# Shaping an antibody interface on Sm D2

The surface that this antibody Fv covered on the fungal small nuclear ribonucleoprotein Sm D2 was a stretch of β-strands rich in leucine, valine and aromatic side chains, bordered by a helix and by loops, with several basic residues along its edges. Every structure described here was a computer model, and whether binding rose or fell was a prediction that no experiment checked.

Target sequence: MDAPDYEFSQGPLRLLATAVQQDKKVLVSLRNTHKLVASVKAFDKHCNMVLENVKEFWYDGEDGNKALRERYTAKMFLRGDSVVLVLHHE

Starting antibody: VH: QVQLQQSGPELVRPGVSVKISCKGSGYNFTEGFMHWVKQSHAKSLEWIGVFPPLVDLKNYNQKFKGRATMTVDKSSSTAYMELARLTSEDSAIYYCARGEDDFEEDIFYFYWGQGTSVTVSS VL: DIVLTQSPASLAVSLGQRATISCRASESVSFNGLNLMNWFQQKPGQPPKLLISAASKLLSGVPARFIGSGSGTDFSLNIHPVEEDDTAMYFCQQLLFGPFTFGGGTKLEIK

Computed backbone of the complex, before any changes:
Amino acid sequence: MDAPDYEFSQGPLRLLATAVQQDKKVLVSLRNTHKLVASVKAFDKHCNMVLENVKEFWYDGEDGNKALRERYTAKMFLRGDSVVLVLHHE
Amino acid sequence: QVQLQQSGPELVRPGVSVKISCKGSGYNFTEGFMHWVKQSHAKSLEWIGVFPPLVDLKNYNQKFKGRATMTVDKSSSTAYMELARLTSEDSAIYYCARGEDDFEEDIFYFYWGQGTSVTVSS
Amino acid sequence: DIVLTQSPASLAVSLGQRATISCRASESVSFNGLNLMNWFQQKPGQPPKLLISAASKLLSGVPARFIGSGSGTDFSLNIHPVEEDDTAMYFCQQLLFGPFTFGGGTKLEIK
Repeated sequence: MDAPDYEFSQGPLRLLATAVQQDKKVLVSLRNTHKLVASVKAFDKHCNMVLENVKEFWYDGEDGNKALRERYTAKMFLRGDSVVLVLHHE
Repeated sequence: QVQLQQSGPELVRPGVSVKISCKGSGYNFTEGFMHWVKQSHAKSLEWIGVFPPLVDLKNYNQKFKGRATMTVDKSSSTAYMELARLTSEDSAIYYCARGEDDFEEDIFYFYWGQGTSVTVSS
Repeated sequence: DIVLTQSPASLAVSLGQRATISCRASESVSFNGLNLMNWFQQKPGQPPKLLISAASKLLSGVPARFIGSGSGTDFSLNIHPVEEDDTAMYFCQQLLFGPFTFGGGTKLEIK
């Protein structure tokens, strides 16, 4: 995904462009409450992403007895409409 | 009920560091995000950074990068923020705040600690 | 950084009247059908308290006379009718993109 520079200057696209340029991992919060920690290899103007080395975290179970779950995915296409928040690693 | 208990007031000289603690209770400490916020005498709020306790991923405001260090101790459910090389401009109230998102209600919770007063005097 | 400009910096309102507080963002804070804007109330000597999330969602225990609205770059908090207990500082905060900046604050006084 190779978007024009003006698309990299706005909102989450600016953060994704920085993460790709600096080879930084990102944390992505999803609407289903899961969190992803991954490398961003590509993205587009709708925040669709190609992610690599994805570690997915979520909590499963009842209040007071929730258990942390993890899943590893080597490569993932993530739809931008599921994204709520992106943080890059410092 | 989310509760965040911060360490007490600090009176320090310029050039030293201060380390503020923030103990969380009433929730799963590793769930969500821990933020740190500075409130100056002018009442303005400056965001310092965020650290999700679950993973070692830290995001700092560039203004504080290199001086502020956020850490957590999961076993004691306590977050820390250390601010180095203090000047009089760092005299402020420092808050921890727990962020937690509820996407069913579209509520982005932000629960504040009571604040820690830091006074830097010569 | 996304700059949030609040106006006015202070206002004095008679009991029972309407207070309107504006928050303008330097770029859109709306994303994926969400308005990533929170409103806080801070009474003297207390930490801030979340009143409204996602621009318009009223938190449990907050009186219905607090009404948030707006999208994109323009947001407002309306308080009607204003009561004595509403004397406080009010802040907006965007949660779209770090640093998660705050507005400069608005002081509300009851005259």

Antibody residues carry the prefix VH or VL and are numbered sequentially along each chain; residues without a prefix belong to the target. Each mutant was built on, and compared with, the baseline, meaning the best design up to that point.

## 1. VL E27R

In the starting design, VL Glu27 of CDR-L1 formed a salt bridge with Arg14 and a hydrogen bond to the backbone of Gly11. Its replacement by arginine underperformed in silico. The new side chain merely rested against Gly11, and a separate salt bridge between VH Lys65 and Glu90 also disappeared. Reversing the charge beside Arg14 probably turned an attraction into a repulsion.

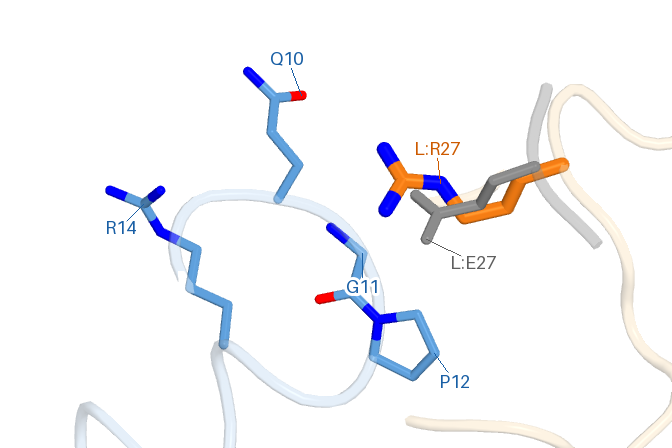
VL E27R is shown near Gly11 and Arg14, with the old side chain in gray, the new one in orange and target residues in blue. In every panel, a dashed line is a polar contact in that particular model; the text counts only contacts that most of the models share.

## 2. VH E31A + VH F103G

VH Glu31 of CDR-H1 lay against Tyr59, while VH Phe103 of CDR-H3 contacted Arg31, Thr33 and Val84. This mutant outperformed the starting design in silico and became the baseline. VH Ala31 still met Tyr59, and VH Gly103 only grazed Arg31 and Val84. However, VH Asp106 now formed a salt bridge with Arg31, and VH Phe108 reached Val84. Removing the ring may have made room for these neighbors, although this comparison could not separate the two mutations.

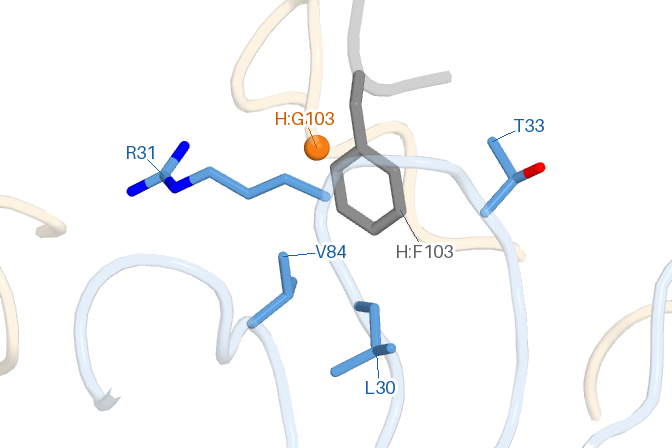
VH F103G is shown with Arg31, Thr33 and Val84.

## 3. VH V55W + VH F108Y + VL N32S

VH Val55 touched Val37 and Phe57, VH Phe108 touched Val84, and VL Asn32 hydrogen-bonded to the backbone of Gly80 and Val83. The combination underperformed by a wide margin in silico. VH Trp55 extended to Leu27 and Lys35, and VH Tyr108 moved to Leu85. VL Ser32 kept the Gly80 bond and made a backbone bond to Arg31, but released Val83. Crowding by tryptophan or the missing Val83 bond could have contributed.

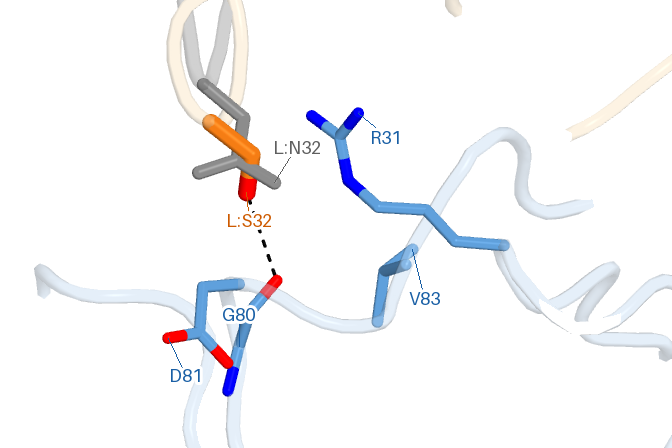
VL N32S is shown with Arg31, Gly80 and Val83.

## 4. VH L57S + VH N59L + VH G103D

In CDR-H2, VH Leu57 sat among Val26, Leu27, Leu87 and His89, and VH Asn59 touched Leu87 and bonded to the His88 backbone. VH Gly103 brushed Arg31 and Val84. In silico, the mutant severely underperformed the baseline. It could not be placed reliably on the target, so its contacts were unknown. Removing both a hydrophobic side chain and a hydrogen-bonding amide was a plausible cause.

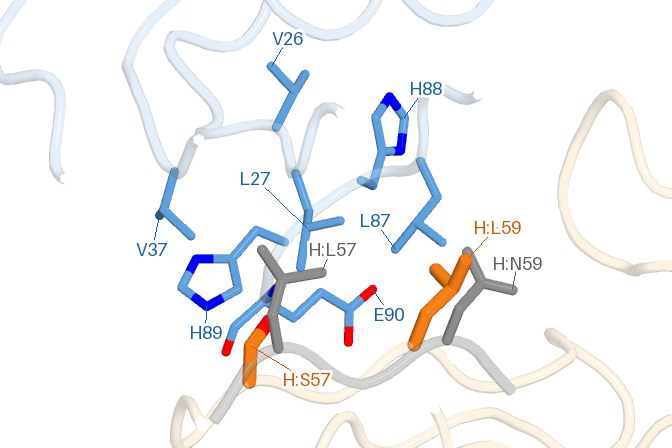
VH L57S + VH N59L are shown with Leu27, Leu87, His88 and His89.

## 5. VH L54W + VH V55M

VH Leu54 lay against Phe57 and Leu68, next to VH Val55 on Val37 and Phe57. Enlarging both gave a mutant that underperformed in silico. VH Trp54 exchanged Leu68 for Leu27 and Lys35, while VH Met55 kept the same partners. Nearby, VH Leu57 left Val26 and Leu87 for Val37, and VH Lys58 lost a backbone hydrogen bond to His89. The extra bulk seemed to displace the rest of CDR-H2.

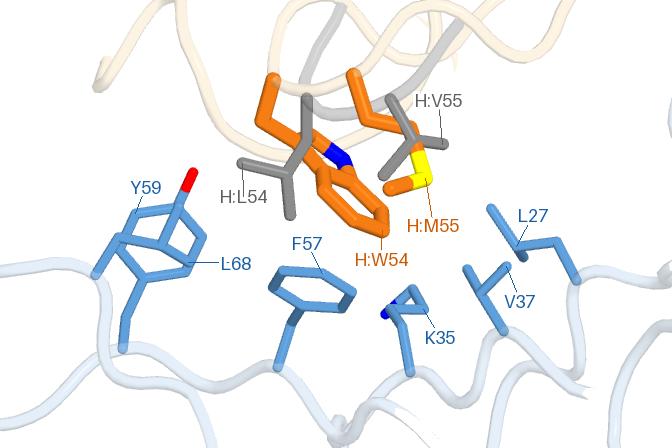
VH L54W + VH V55M are shown with Leu27, Val37, Phe57 and Leu68.

## 6. VL L34I

VL Leu34 of CDR-L1 made only glancing contact with Arg31 and Val84. The isoleucine mutant roughly matched the baseline in silico and was not kept. It fitted more closely against both residues, and VL Phe31 also reached Val84, but the added contact brought no clear predicted benefit. The position apparently tolerated either isomer.

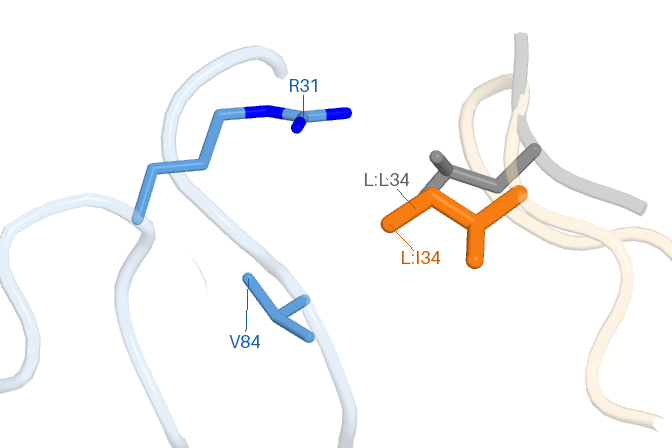
VL L34I is shown with Arg31 and Val84.

## 7. VH T30S + VL N32D

VH Thr30 hydrogen-bonded to Tyr59, and VL Asn32 lay against Asp81 while bonding to the backbone of Gly80 and Val83. Together, the mutations underperformed heavily in silico. All these bonds vanished, leaving VH Ser30 faintly touching Tyr59 and VL Asp32 faintly touching Asp81. Unlike asparagine, aspartate cannot donate a side-chain hydrogen bond to a backbone carbonyl, and Asp81 may have repelled it. The VH mutation could also have shared the cost.

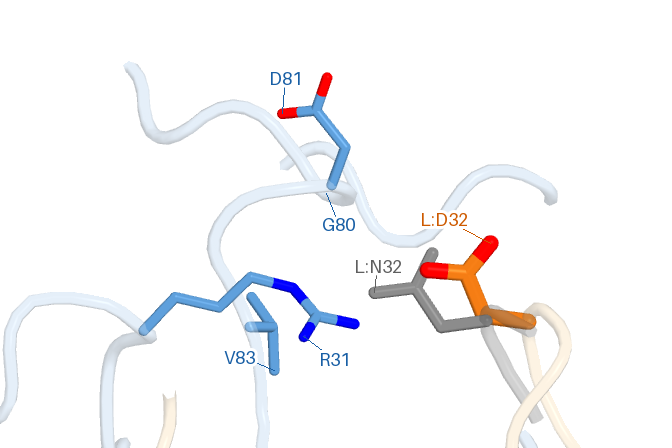
VL N32D is shown with Gly80, Asp81 and Val83.

## 8. VH G103F

This mutation restored the original phenylalanine in place of VH Gly103, which skimmed Arg31 and Val84. The reversion underperformed in silico. The ring contacted Leu30, Arg31, Thr33 and Val84, but VH Asp106 lost its salt bridge and VH Phe108 lost Val84. Tested alone, the change showed that glycine contributed to the gain in mutant 2, probably because the ring's own contacts were worth less than those it excluded.

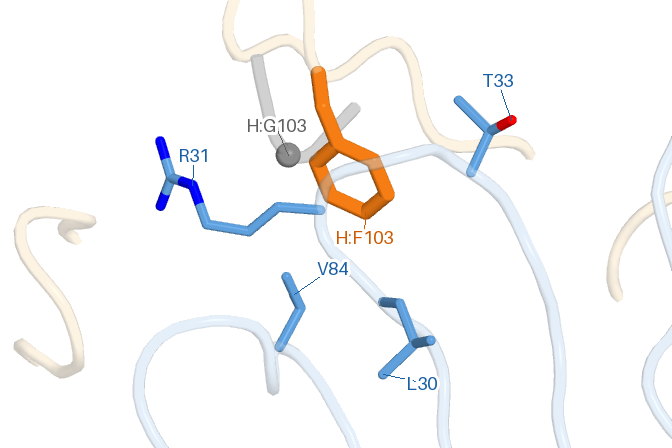
VH G103F is shown with Leu30, Arg31, Thr33 and Val84.

## 9. VH P52Y + VH D106E + VL L34I

VH Pro52 rested on Leu27, VH Asp106 paired with Arg31, and VL Leu34 lightly touched Arg31 and Val84. The triple mutant outperformed the baseline in silico, and all three mutations were carried forward.

VH Tyr52 spanned Leu27 and Lys35, VH Glu106 preserved the salt bridge, and VL Ile34 settled against Val84. VH Val55 gained a backbone hydrogen bond to His89, although some hydrophobic contacts elsewhere were lost. Because VL L34I had been neutral alone, the broader aromatic surface or the longer acidic side chain seemed the likelier source of the gain, but neither was isolated.

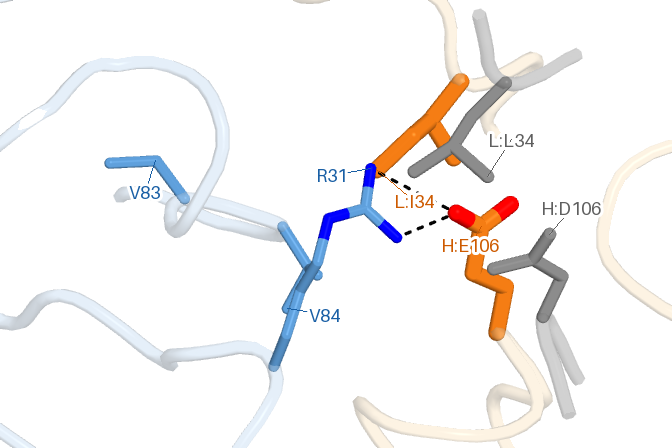
VL L34I + VH D106E are shown with Arg31, Val83 and Val84.

## 10. VL G98M

VL Gly98 of CDR-L3 had no consistent contact with the target. With methionine there, the design outperformed the baseline in silico and replaced it. VL Met98 reached Leu87, and VL Phe31 gained Leu15 and Leu16 on the helix. VH Phe33 lost Lys35, and VH Asn59 lost its bond to His88. The flexible, nonpolar side chain probably filled unused space and buried enough hydrophobic surface to outweigh those losses.

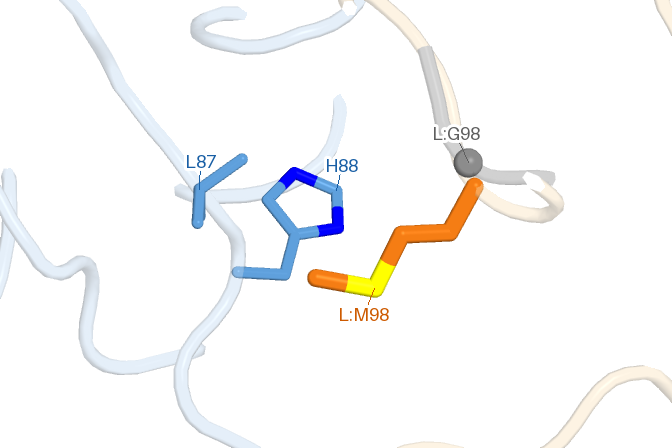
VL G98M is shown with Leu87 and His88.

## 11. VH V55L + VH E106W + VL F97D

VH Val55 contacted Val37, Phe57 and His89, VH Glu106 paired with Arg31, and VL Phe97 covered Pro12, Arg14 and Leu15. This set greatly underperformed in silico, and the antibody shifted on the target. VH Leu55 retained only Phe57, and VH Trp106 lay on Val84 with no salt bridge. VL Asp97 paired with Arg14, but VL Glu27 lost that same partner. The new ion pair thus replaced an existing one and probably did little to offset the other losses.

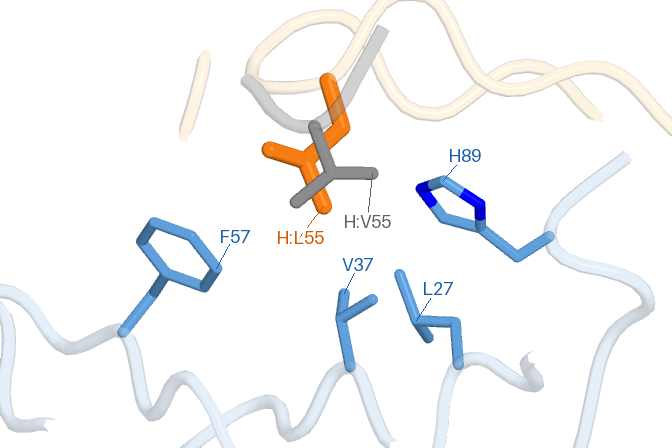
VH V55L is shown with Val37, Phe57 and His89.

## 12. VH F108A + VL L96V + VL F97L

VH Phe108 covered Val84 and Leu85, VL Leu96 touched Pro12, and VL Phe97 lay across Pro12, Arg14 and Leu15. With all three made smaller, the mutant underperformed sharply in silico. VL Val96 still met Pro12, but VH Ala108 had no lasting contact and VL Leu97 only grazed Arg14. The salt bridge to Arg31 was also lost. Removing the two rings likely uncovered hydrophobic surface on both strand and helix.

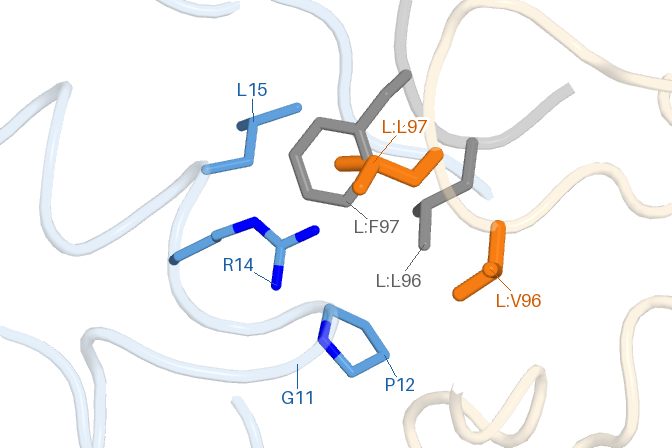
VL L96V + VL F97L are shown with Pro12, Arg14 and Leu15.

## 13. VH L57F + VL L36R

VH Leu57 contacted Leu27 and His89, whereas VL Leu36 scarcely reached Leu85. The pair of mutations underperformed in silico. VH Phe57 added Leu87 and His88, and VL Arg36 pressed against Leu85, but VH Val55 lost its contact and backbone bond with His89. The larger ring may have disturbed its neighbor, or the charge may have been poorly accommodated beside a leucine.

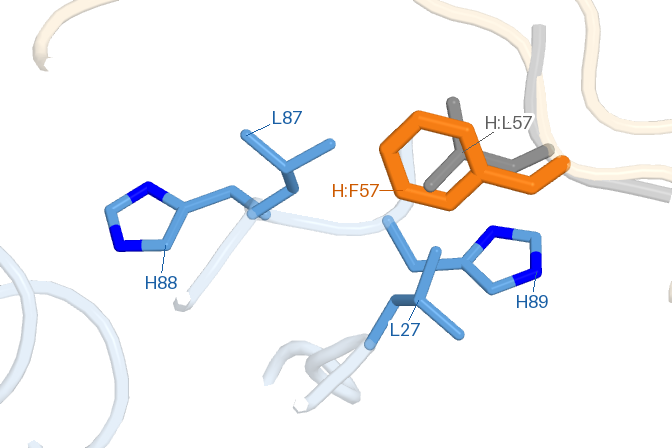
VH L57F is shown with Leu27, Leu87, His88 and His89.

## 14. VH D101Y + VL I34V

In the baseline, VH Asp101 of CDR-H3 hydrogen-bonded to Ser29 and formed a salt bridge with Lys35, and VL Ile34 rested on Val84. In silico, this mutant underperformed. VH Tyr101 gave up both polar interactions for contact with Val84, and VL Val34 only brushed Arg31 and Val84. Loss of the well-paired carboxylate was a likely reason, perhaps compounded by the shorter VL side chain.

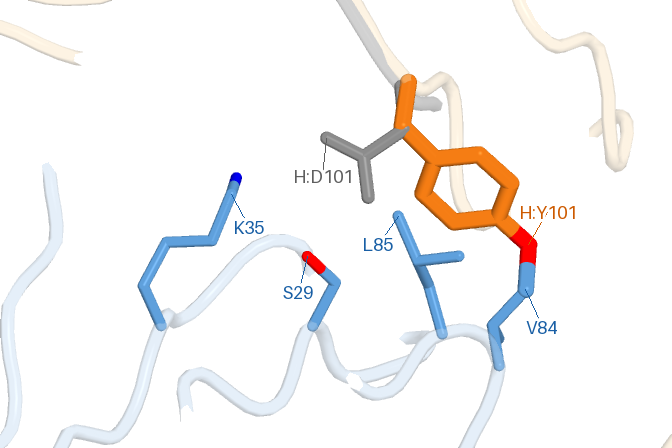
VH D101Y is shown with Ser29, Lys35 and Val84.

## 15. VH L54V + VH G103D + VL L59E

VH Leu54 touched Phe57 and Leu68, VH Gly103 skimmed Leu30, Arg31 and Val84, and VL Leu59 of CDR-L2 had no regular target partner. The resulting design underperformed in silico. VH Val54 no longer reached Leu68, VH Asp103 grazed Thr33, and VL Glu59 remained unengaged. VH Asp101 also lost Ser29 and Lys35. Either reduced packing in CDR-H2 or a disturbed CDR-H3 could have accounted for the decline.

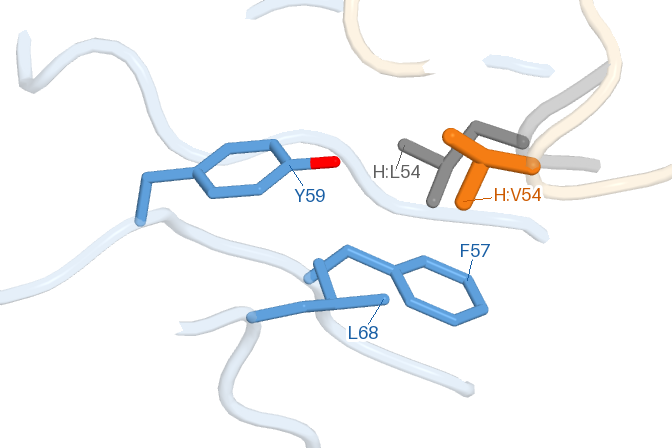
VH L54V is shown with Phe57, Tyr59 and Leu68.

## 16. VH G103R

Arginine replaced VH Gly103, which lay in light contact with Leu30, Arg31 and Val84. The single mutant underperformed the baseline in silico. VH Arg103 found no stable partner, and VH Val55 lost its packing against His89. The contacts explained little, but the result agreed with the idea that this loop position needed the small size or flexibility of glycine.

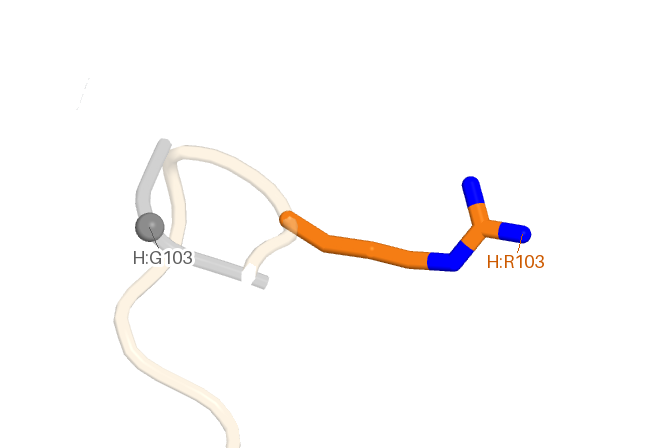
VH G103R is shown with the previous antibody superimposed on the new pose.

## 17. VH Y52L + VH G103F + VL M98G

VH Tyr52 lay on Leu27, VL Met98 lay on Leu87, and VH Gly103 brushed Leu30, Arg31 and Val84. Changing all three produced a design that underperformed drastically in silico. VH Leu52 touched Leu27 and Lys35, VH Phe103 returned to its former site, and VL Gly98 left Leu87, as did VH Phe33. Two individually favorable changes had been undone, which probably explained much of the drop and left the effect of VH Y52L unresolved.

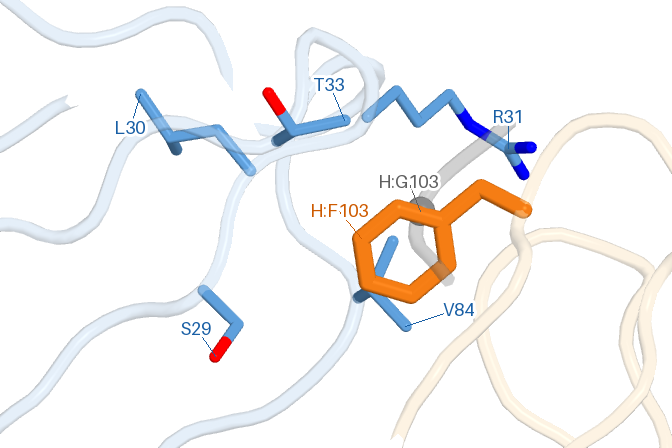
VH G103F is shown with Ser29, Leu30, Arg31, Thr33 and Val84.

## 18. VL F31W + VL L96K

VL Phe31 nestled among Pro12, Leu15, Leu16, Cys47 and Val86, and VL Leu96 also touched Pro12. The mutant underperformed by a large margin in silico. VL Trp31 contacted Cys47, Val83 and Val86 but lost the helix, while VL Lys96 hardly reached Pro12. Tryptophan may have been too large for the site, and lysine too polar for the proline surface.

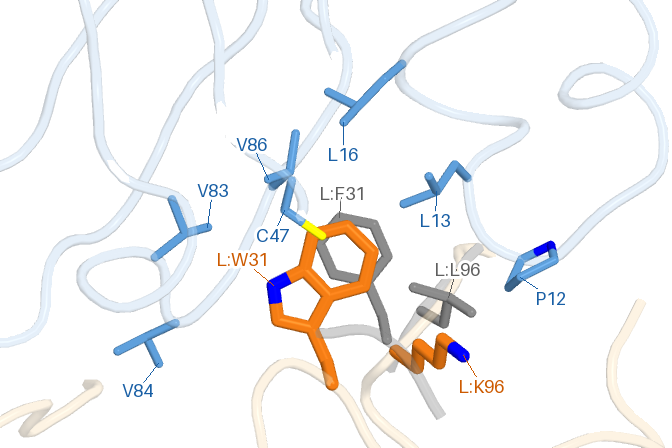
VL F31W + VL L96K are shown with Pro12, Leu16, Cys47 and Val86.

## The resulting design and the preferences of Sm D2

Mutant 10 was the best design overall and far outperformed the starting antibody in silico. It carried VH E31A + VH P52Y + VH F103G + VH D106E + VL L34I + VL G98M, and its interface was predicted with confidence.

Final antibody: VH: QVQLQQSGPELVRPGVSVKISCKGSGYNFTAGFMHWVKQSHAKSLEWIGVFYPLVDLKNYNQKFKGRATMTVDKSSSTAYMELARLTSEDSAIYYCARGEDDGEEEIFYFYWGQGTSVTVSS VL: DIVLTQSPASLAVSLGQRATISCRASESVSFNGINLMNWFQQKPGQPPKLLISAASKLLSGVPARFIGSGSGTDFSLNIHPVEEDDTAMYFCQQLLFMPFTFGGGTKLEIK

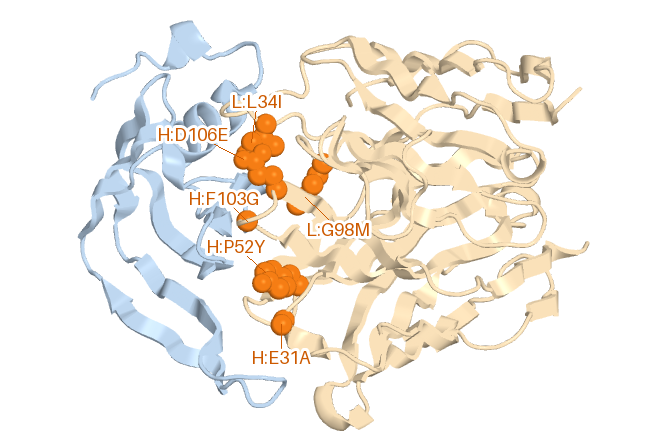
The final complex is shown with the target in pale blue, the antibody in pale orange and the side chains that differ from the start as orange spheres.

The predictions favored closely fitted hydrophobic side chains over the target's strands: VH Phe33 and VH Tyr52 on Leu27, VH Phe108 on Val84 and Leu85, and VL Met98 and VL Phe100 on Leu87. Medium-sized aliphatic residues at VH 54, 55 and 57 suited the region around Val37, Phe57 and His89, while phenylalanines at VL 31 and 97 covered the helix.

Around this core, the favored designs matched each of three basic residues with an acid, pairing VL Glu27 with Arg14, VH Asp101 with Lys35 and VH Glu106 with Arg31. They also kept a neutral amide at VL 32 for the backbone of Gly80 and Val83, and glycine at VH 103.

The predictions disfavored a positive charge at VL 27 and larger residues at VH 103. Less certainly, because these mutations came in groups, they also disfavored extra bulk at VH 54, 55 or 57 or VL 31, and removal of the rings at VH 108 and VL 97. Added size was best supported where it filled unused space beside a hydrophobic target residue, as methionine did next to Leu87.